# A minibinder against a bacterial STAS/SEC14 domain-containing protein

The binder covers a mostly helical surface of its target, a bacterial STAS/SEC14 domain-containing protein. Two helical stretches present nonpolar side chains among glutamates and lysines, and an acidic loop lies alongside them.

Target sequence: MFESEYARCEYIEKDNVVFHTWKKEAHYDDYRDPVKASLELLRDHENSVFIVDARNGFEDVPEDVEWGFKWFLPELKKTGCKIWGFILPQVCQIEGEIDLWTKEIEKNFRVIRAESYEDIVKQIGVGV

Starting binder sequence: DIERILRELMEILQRIAERRDGPDRRVIERFMRFLFILFILYERGGGDEDMEDIFEEEMERFLKELRDPALKEELRRFFQEFEREIRRGIS

Predicted structure:
Amino acid sequence: MFESEYARCEYIEKDNVVFHTWKKEAHYDDYRDPVKASLELLRDHENSVFIVDARNGFEDVPEDVEWGFKWFLPELKKTGCKIWGFILPQVCQIEGEIDLWTKEIEKNFRVIRAESYEDIVKQIGVGV
Amino acid sequence: DIERILRELMEILQRIAERRDGPDRRVIERFMRFLFILFILYERGGGDEDMEDIFEEEMERFLKELRDPALKEELRRFFQEFEREIRRGIS
């Protein structure tokens, strides 16, 4: 388990999920450190599902987007992760950015969107 | 060339934002961050029809969020002209 001012990262054994929760706006090291912690959990739990709770999501700085595309997504693929879940609010102010992230993520991962953790987990079961 | 077009658009929006104070400046800066992410995606593999649709939806959201009616109309006319330039270059 990882926790900072900006994020919480945990493994949920019953669902085989690495659960990453954004708590407040984060950039650079404050952004990348929690993302790296989630990656370590994904490495430790081969074939787990990655779920990001972005209900407190924020606009990324360009440097972090490039870092995510060039480093994080390839490293995530190596863990055997195949499913990326987004938990989003009913009205998502960053929907455009989430759509762009989805275009890159879906090259190698099944992307699931829902308004709650439980709804994503239900969708995983249906897709299996 | 969509990459050149996106770069030019971001430069124009930057200049407009620099002359503004208040909520519309923030709205413009948010749209510019979106355009930068779109630009990264085009650089990494080019675009597709879905990315064009995503751009159009975000552009319409951007225009709706602007508060200054004169700025909204100016940018609406600019986007219409911009689309005409793409069509002229294709035809």

The 91-residue binder lays its second helix across the target's P62, V65, F69 and L100, while the following loop and third helix reach the target's E95, D99 and K103. All structures here are models, and the binding outcomes are computed from them rather than measured. Each design is made from, and compared with, the best one so far, called the working design.

## R61H

R61, in the binder's third helix, forms a salt bridge with target E95. Changing it to histidine is predicted to be neutral, and the working design stays as it is. The shorter side chain keeps no consistent contact, suggesting that this bridge contributes little.

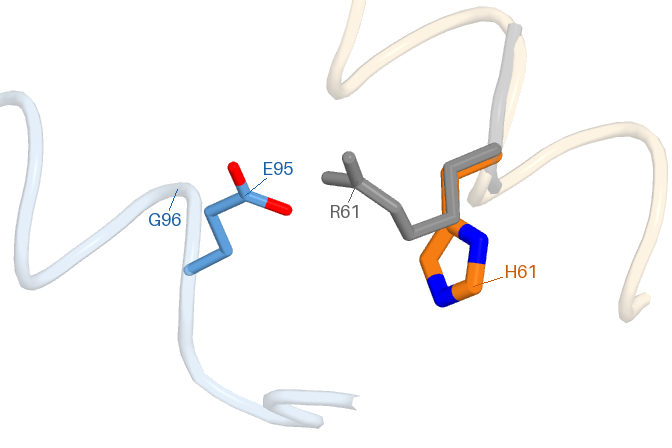
R61H beside target E95 and G96, with the old side chain in gray, the new one in orange and target residues in blue. Dashes in these pictures mark polar contacts in a single prediction; the text follows the consensus of the predictions, so the two can differ.

## D48Y

Tyrosine replaces D48, a binder loop residue that pairs with target K103. The calculation shows no clear preference, so aspartate stays. Y48 finds no lasting partner, and binder D50 and M51 also leave K103, with M51 settling against target L100. That new packing may offset the lost salt bridges.

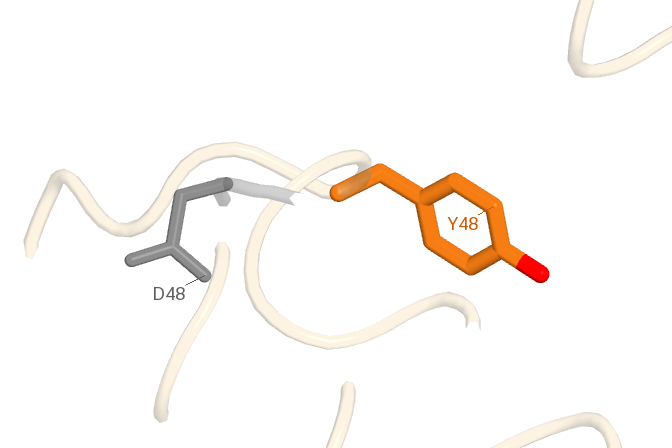
D48Y with the old binder superimposed on the new pose, where no target residue is near enough to be drawn.

## R33N

In the binder's second helix, R33 makes a salt bridge with target E59. Asparagine here is predicted to boost binding, and R33N enters the working design. N33 trades the bridge for a hydrogen bond to the backbone of target D60. Because binder R30 already pairs with E59, a short amide reaching the backbone may be more useful than another arginine.

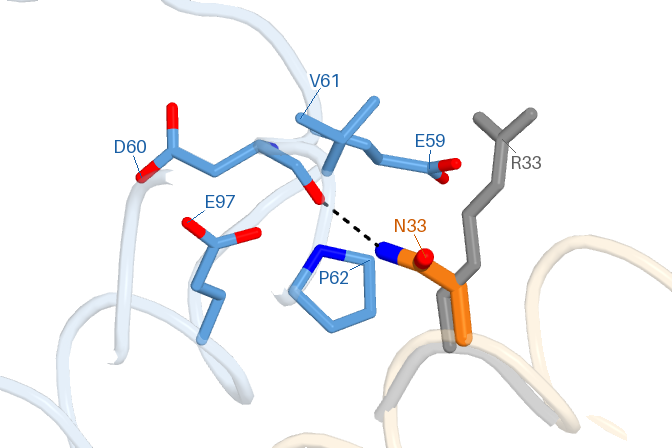
R33N with target E59, D60, V61, P62 and E97.

## E58N

Binder E58, in the third helix, only grazes target G96. Its mutation to asparagine is disfavored by the calculation and is dropped. N58 brushes target G96 and D99, and contacts this faint do not explain the result.

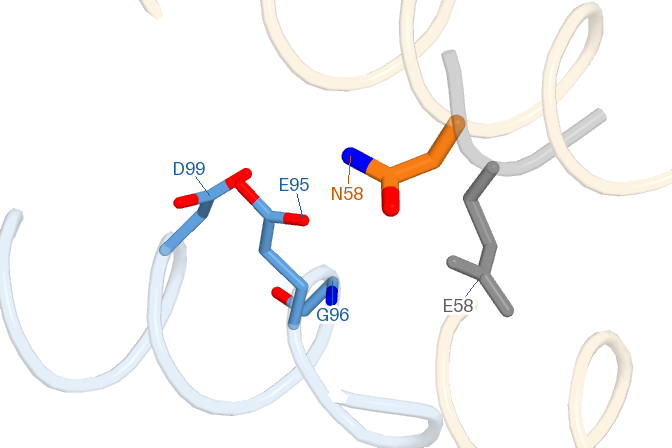
E58N near target E95, G96 and D99.

## L38K and D48E

This design puts lysine at binder L38, which rests on target L100, and glutamate at binder D48, which pairs with target K103. Together they are predicted to be strongly deleterious, and neither is kept. The model can no longer place the binder reliably. Burying a charge against L100 is a plausible cause, although the two mutations are not tested separately.

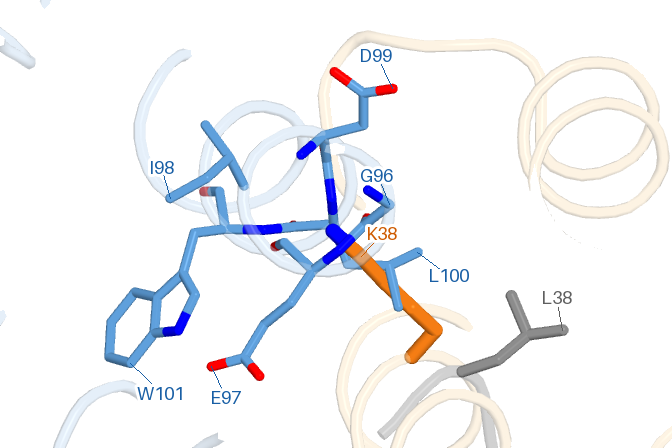
L38K with the variant superimposed on the earlier design's pose, beside target residues G96 through W101.

## L41V

L41, in the binder's second helix, lies against target F69, L100 and E104. Shortening it to valine is expected to help, and the mutation is carried forward. V41 keeps the nonpolar partners and leaves E104. Binder I37 now reaches target P62, and binder R44 gains a backbone hydrogen bond to target K107, despite their like charges. The smaller side chain may let the helix seat more closely.

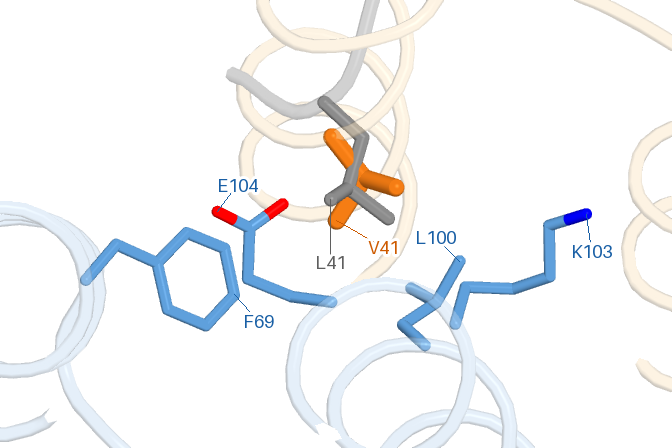
L41V among target F69, L100, K103 and E104.

## R44E

Binder R44 lies against target F69, forms a salt bridge with E104 and makes the backbone hydrogen bond to K107. Reversing its charge is predicted to diminish binding, so arginine remains. E44 retains the hydrogen bond but loses F69 and sets a carboxylate beside E104, probably turning attraction into repulsion.

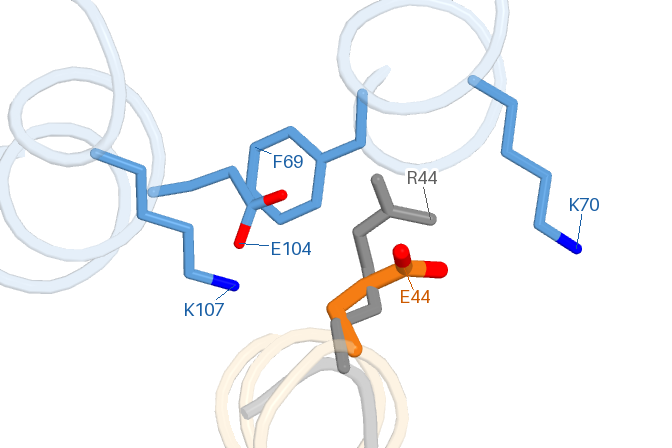
R44E with target F69, K70, E104 and K107.

## G46A

Alanine adds a methyl group at G46, a binder loop position with no regular target contact. The predicted effect is neutral, and glycine is retained. A46 meets target K103 while binder M51 loses it, so the changes may cancel.

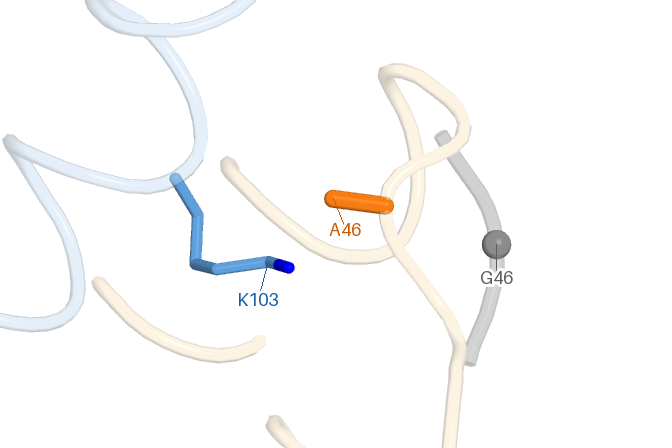
G46A beside target K103, with the old binder overlaid on the new pose.

## F34R

The ring of F34, in the binder's second helix, covers target G96 and L100. Arginine in its place is expected to hurt and is not adopted. R34 forms salt bridges with target E59 and E97, but its predecessor's packing disappears, as does the hydrogen bond from binder N33 to target D60. New charge pairs apparently cannot repay those losses.

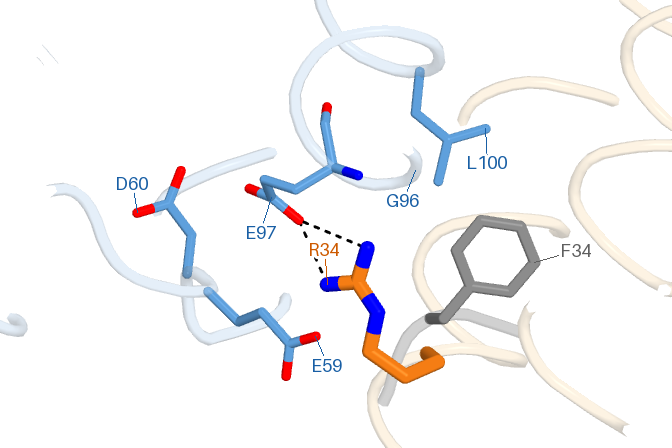
F34R with target E59, D60, G96, E97 and L100.

## I37M and F39L

Methionine replaces binder I37, which nestles among target P62, V65, E97 and L100, and leucine replaces binder F39, which has no persistent target contact. The calculation disfavors the pair, leaving the working design unchanged. M37 gains target W101 but loses P62, and binder E58 comes near the like-charged target E97. L39 stays off the interface. Either a poorer fit at 37 or altered packing within the binder at 39 could be responsible.

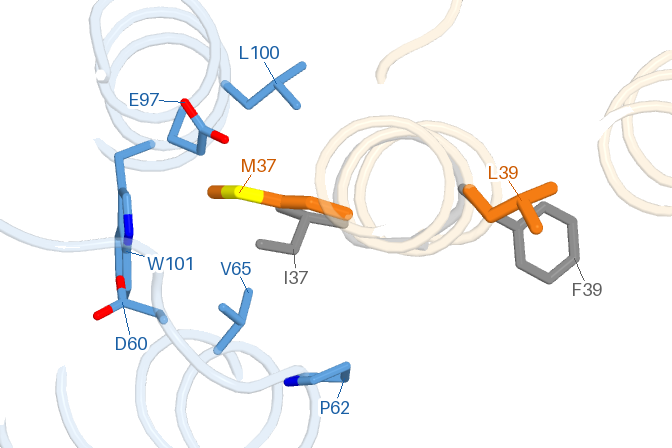
I37M and F39L with target D60, P62, V65, E97, L100 and W101.

## E58H

Histidine takes the place of binder E58, which lies just within reach of target G96. This mutation is predicted to be deleterious and is set aside. H58 sits more fully against G96, but binder I37 loses target P62, and binder D50 loses its salt bridge to target K103. Since asparagine is also disfavored, the glutamate may have a role that its direct contacts do not reveal.

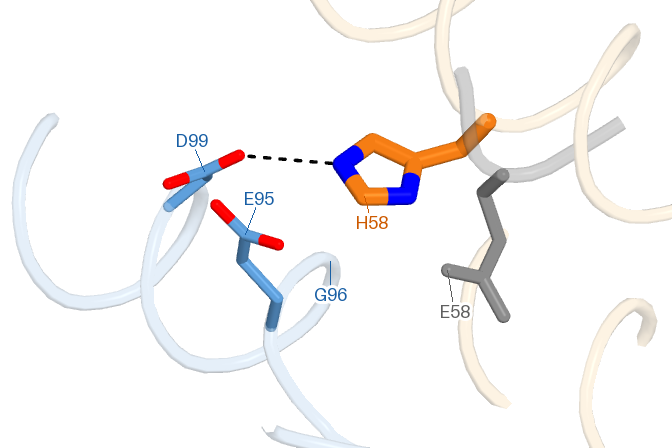
E58H near target E95, G96 and D99.

## V41Y

Binder V41, seated against target F69 and L100, becomes tyrosine. The change is expected to hurt badly, so valine stays. Y41 abandons both partners for target K103 and E104, and the contacts that binder I37 and R44 gained with valine, to P62 and by hydrogen bond to K107, are lost. With valine favored over leucine and far over tyrosine, space here seems limited.

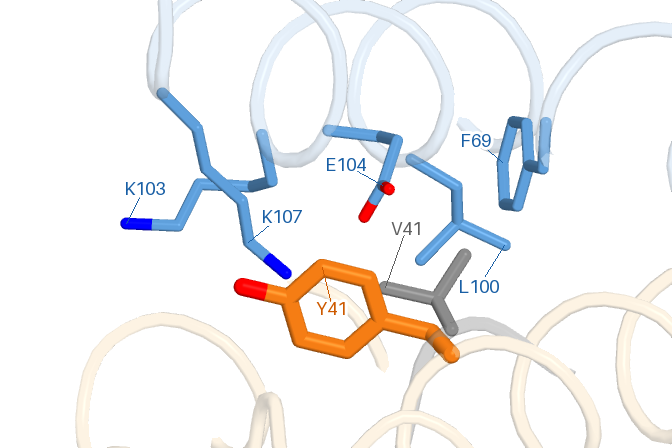
V41Y among target F69, L100, K103, E104 and K107.

## R30I

R30, in the binder's second helix, lies along target E59 and forms a salt bridge with it. Isoleucine is predicted to diminish binding and is not kept. I30 still touches E59 but cannot pair with its charge, which suggests that the bridge is the valuable part.

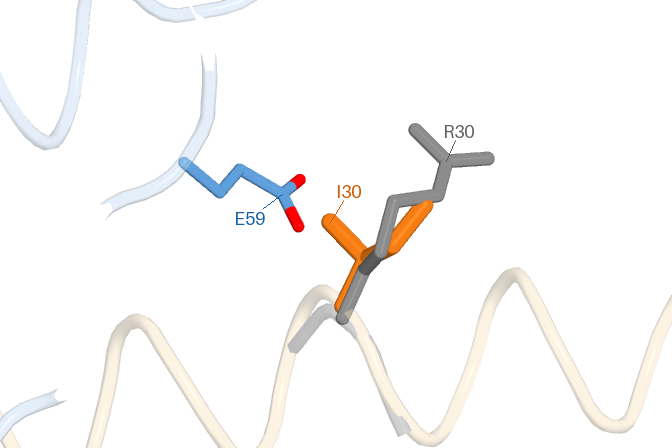
R30I beside target E59.

## R44V

Valine replaces binder R44, the partner of target F69, E104 and K107. The calculation strongly disfavors this design, and it is discarded. V44 touches target F69 and K70 but not E104. Binder G45 takes over the backbone hydrogen bond to K107, while binder I40 slips from F69 to target E66. Together with R44E, this points to a need for both length and positive charge.

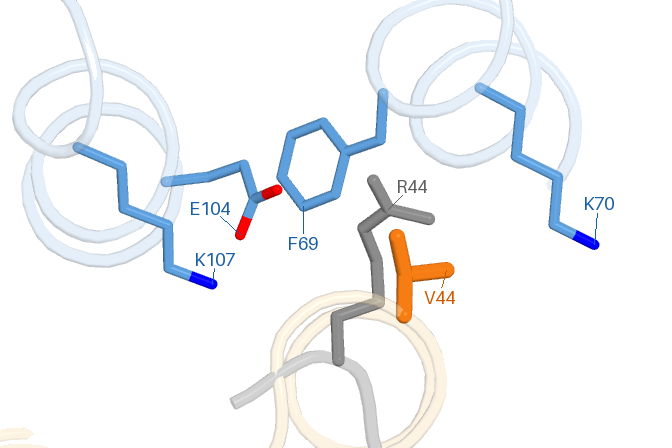
R44V with target F69, K70, E104 and K107.

## N33H

In the working design, N33 hydrogen-bonds to the backbone of target D60 and touches P62. Histidine here is expected to hurt, so asparagine remains. H33 keeps the backbone bond, lies against target E59 and D60, and adds a hydrogen bond to E97, but leaves P62. Both histidine and arginine are larger than asparagine, so a compact fit may matter more than extra contacts.

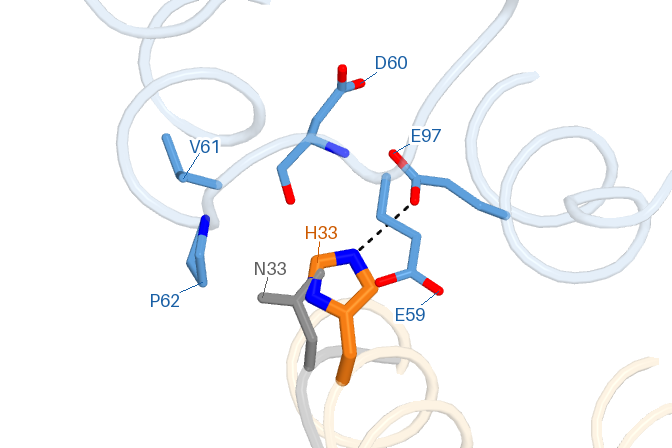
N33H with target E59, D60, V61, P62 and E97.

## M51Q

From the binder's third helix, M51 reaches target L100 and K103. Glutamine is predicted to diminish binding sharply and is rejected. Q51 makes no sustained target contact, binder I37 loses target P62, and binder R44 loses its packing against target E104 and its hydrogen bond to K107. Although similar in length to methionine, the polar side chain is probably a poor partner for L100.

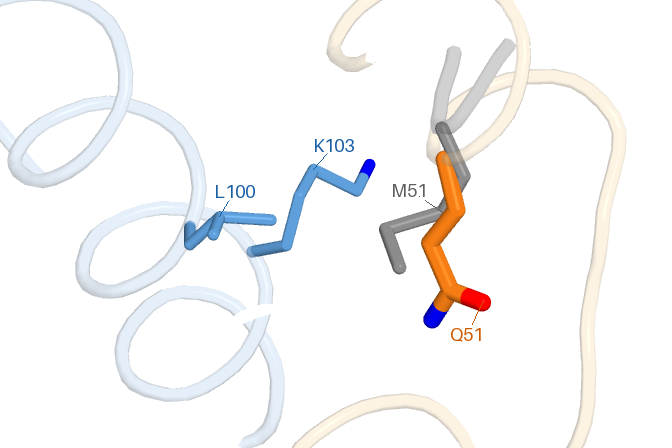
M51Q beside target L100 and K103.

## F34P and R44Y

Proline replaces binder F34, which covers target G96 and L100, and tyrosine replaces binder R44, which engages target F69, E104 and K107. The combination is predicted to be highly deleterious and goes no further. No dependable bound arrangement emerges. Proline can disrupt a helix and tyrosine cannot supply arginine's salt bridge, so either or both may be responsible.

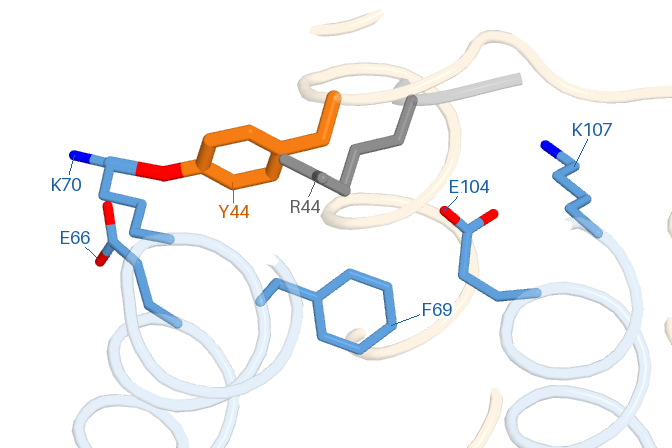
R44Y with target E66, F69, K70, E104 and K107.

## V27A and F36A

Two residues of the binder's second helix become alanine: V27, which has no stable target contact, and F36, which leans on target P62. The pair is predicted to be beneficial, and both join the working design. A36 still touches P62, and A27 remains off the interface, so the contacts do not explain the gain. Alanine's preference for helices or reduced crowding may contribute, but neither mutation can be credited alone.

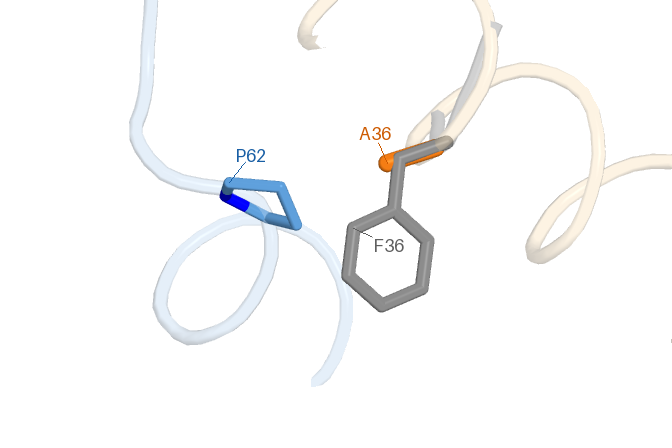
F36A beside target P62.

## I40M and M51L

Binder I40, against target P62 and F69, becomes methionine, while binder M51, against target L100 and K103, becomes leucine. The result is predicted to be neutral, and neither mutation is adopted. M40 adds target V65 and E66, and binder R44 gains a hydrogen bond to the backbone of F69. However, L51 loses L100 and binder I37 loses P62, so gains and losses may balance.

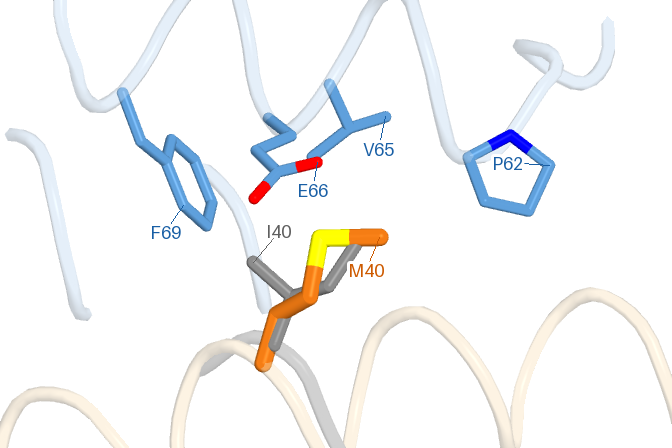
I40M among target P62, V65, E66 and F69.

## The final design: V27A, R33N, F36A and L41V

The best design overall carries these four mutations. The calculation favors it by a large margin over the starting binder and models its interface with confidence.

Final binder sequence: DIERILRELMEILQRIAERRDGPDRRAIERFMNFLAILFIVYERGGGDEDMEDIFEEEMERFLKELRDPALKEELRRFFQEFEREIRRGIS

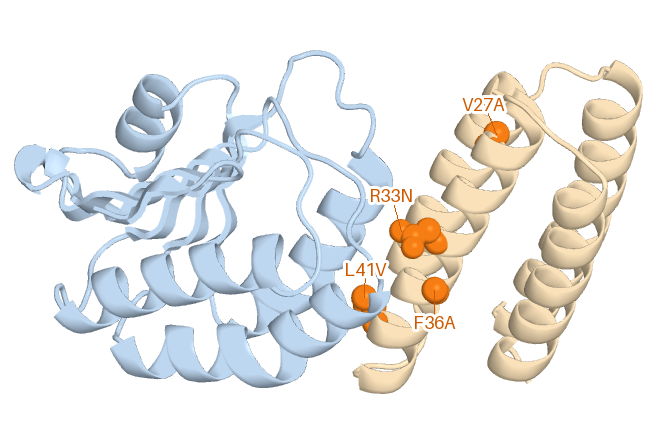
The whole final complex, with the target in pale blue, the binder in pale orange and side chains that differ from the start as orange spheres.

## What this target wants from a binder

The predictions favor a nonpolar binder face over the target's P62, V65, F69 and L100. Binder F34, I37, L38, I40 and V41 supply it from the second helix, supported by M51 and I54 from the third. Size matters within this face: position 41 does best with compact valine, and alanine suffices at 36, at least alongside V27A.

Around that face, the calculation prefers arginine at binder positions 30 and 44, paired with target E59 and E104, and a small hydrogen-bonding side chain at binder position 33, facing the backbone of target D60. Binder E58 is preferred to both alternatives tried, for unclear reasons, while binder positions 46, 48 and 61 each tolerate a substitution.

The changes to avoid, according to the predictions, are charged or polar side chains in the nonpolar face, especially at binder positions 34 and 51, bulk at 41, and loss of the arginines at 30 and 44. Added salt bridges or hydrogen bonds do not appear to pay when they displace existing nonpolar packing.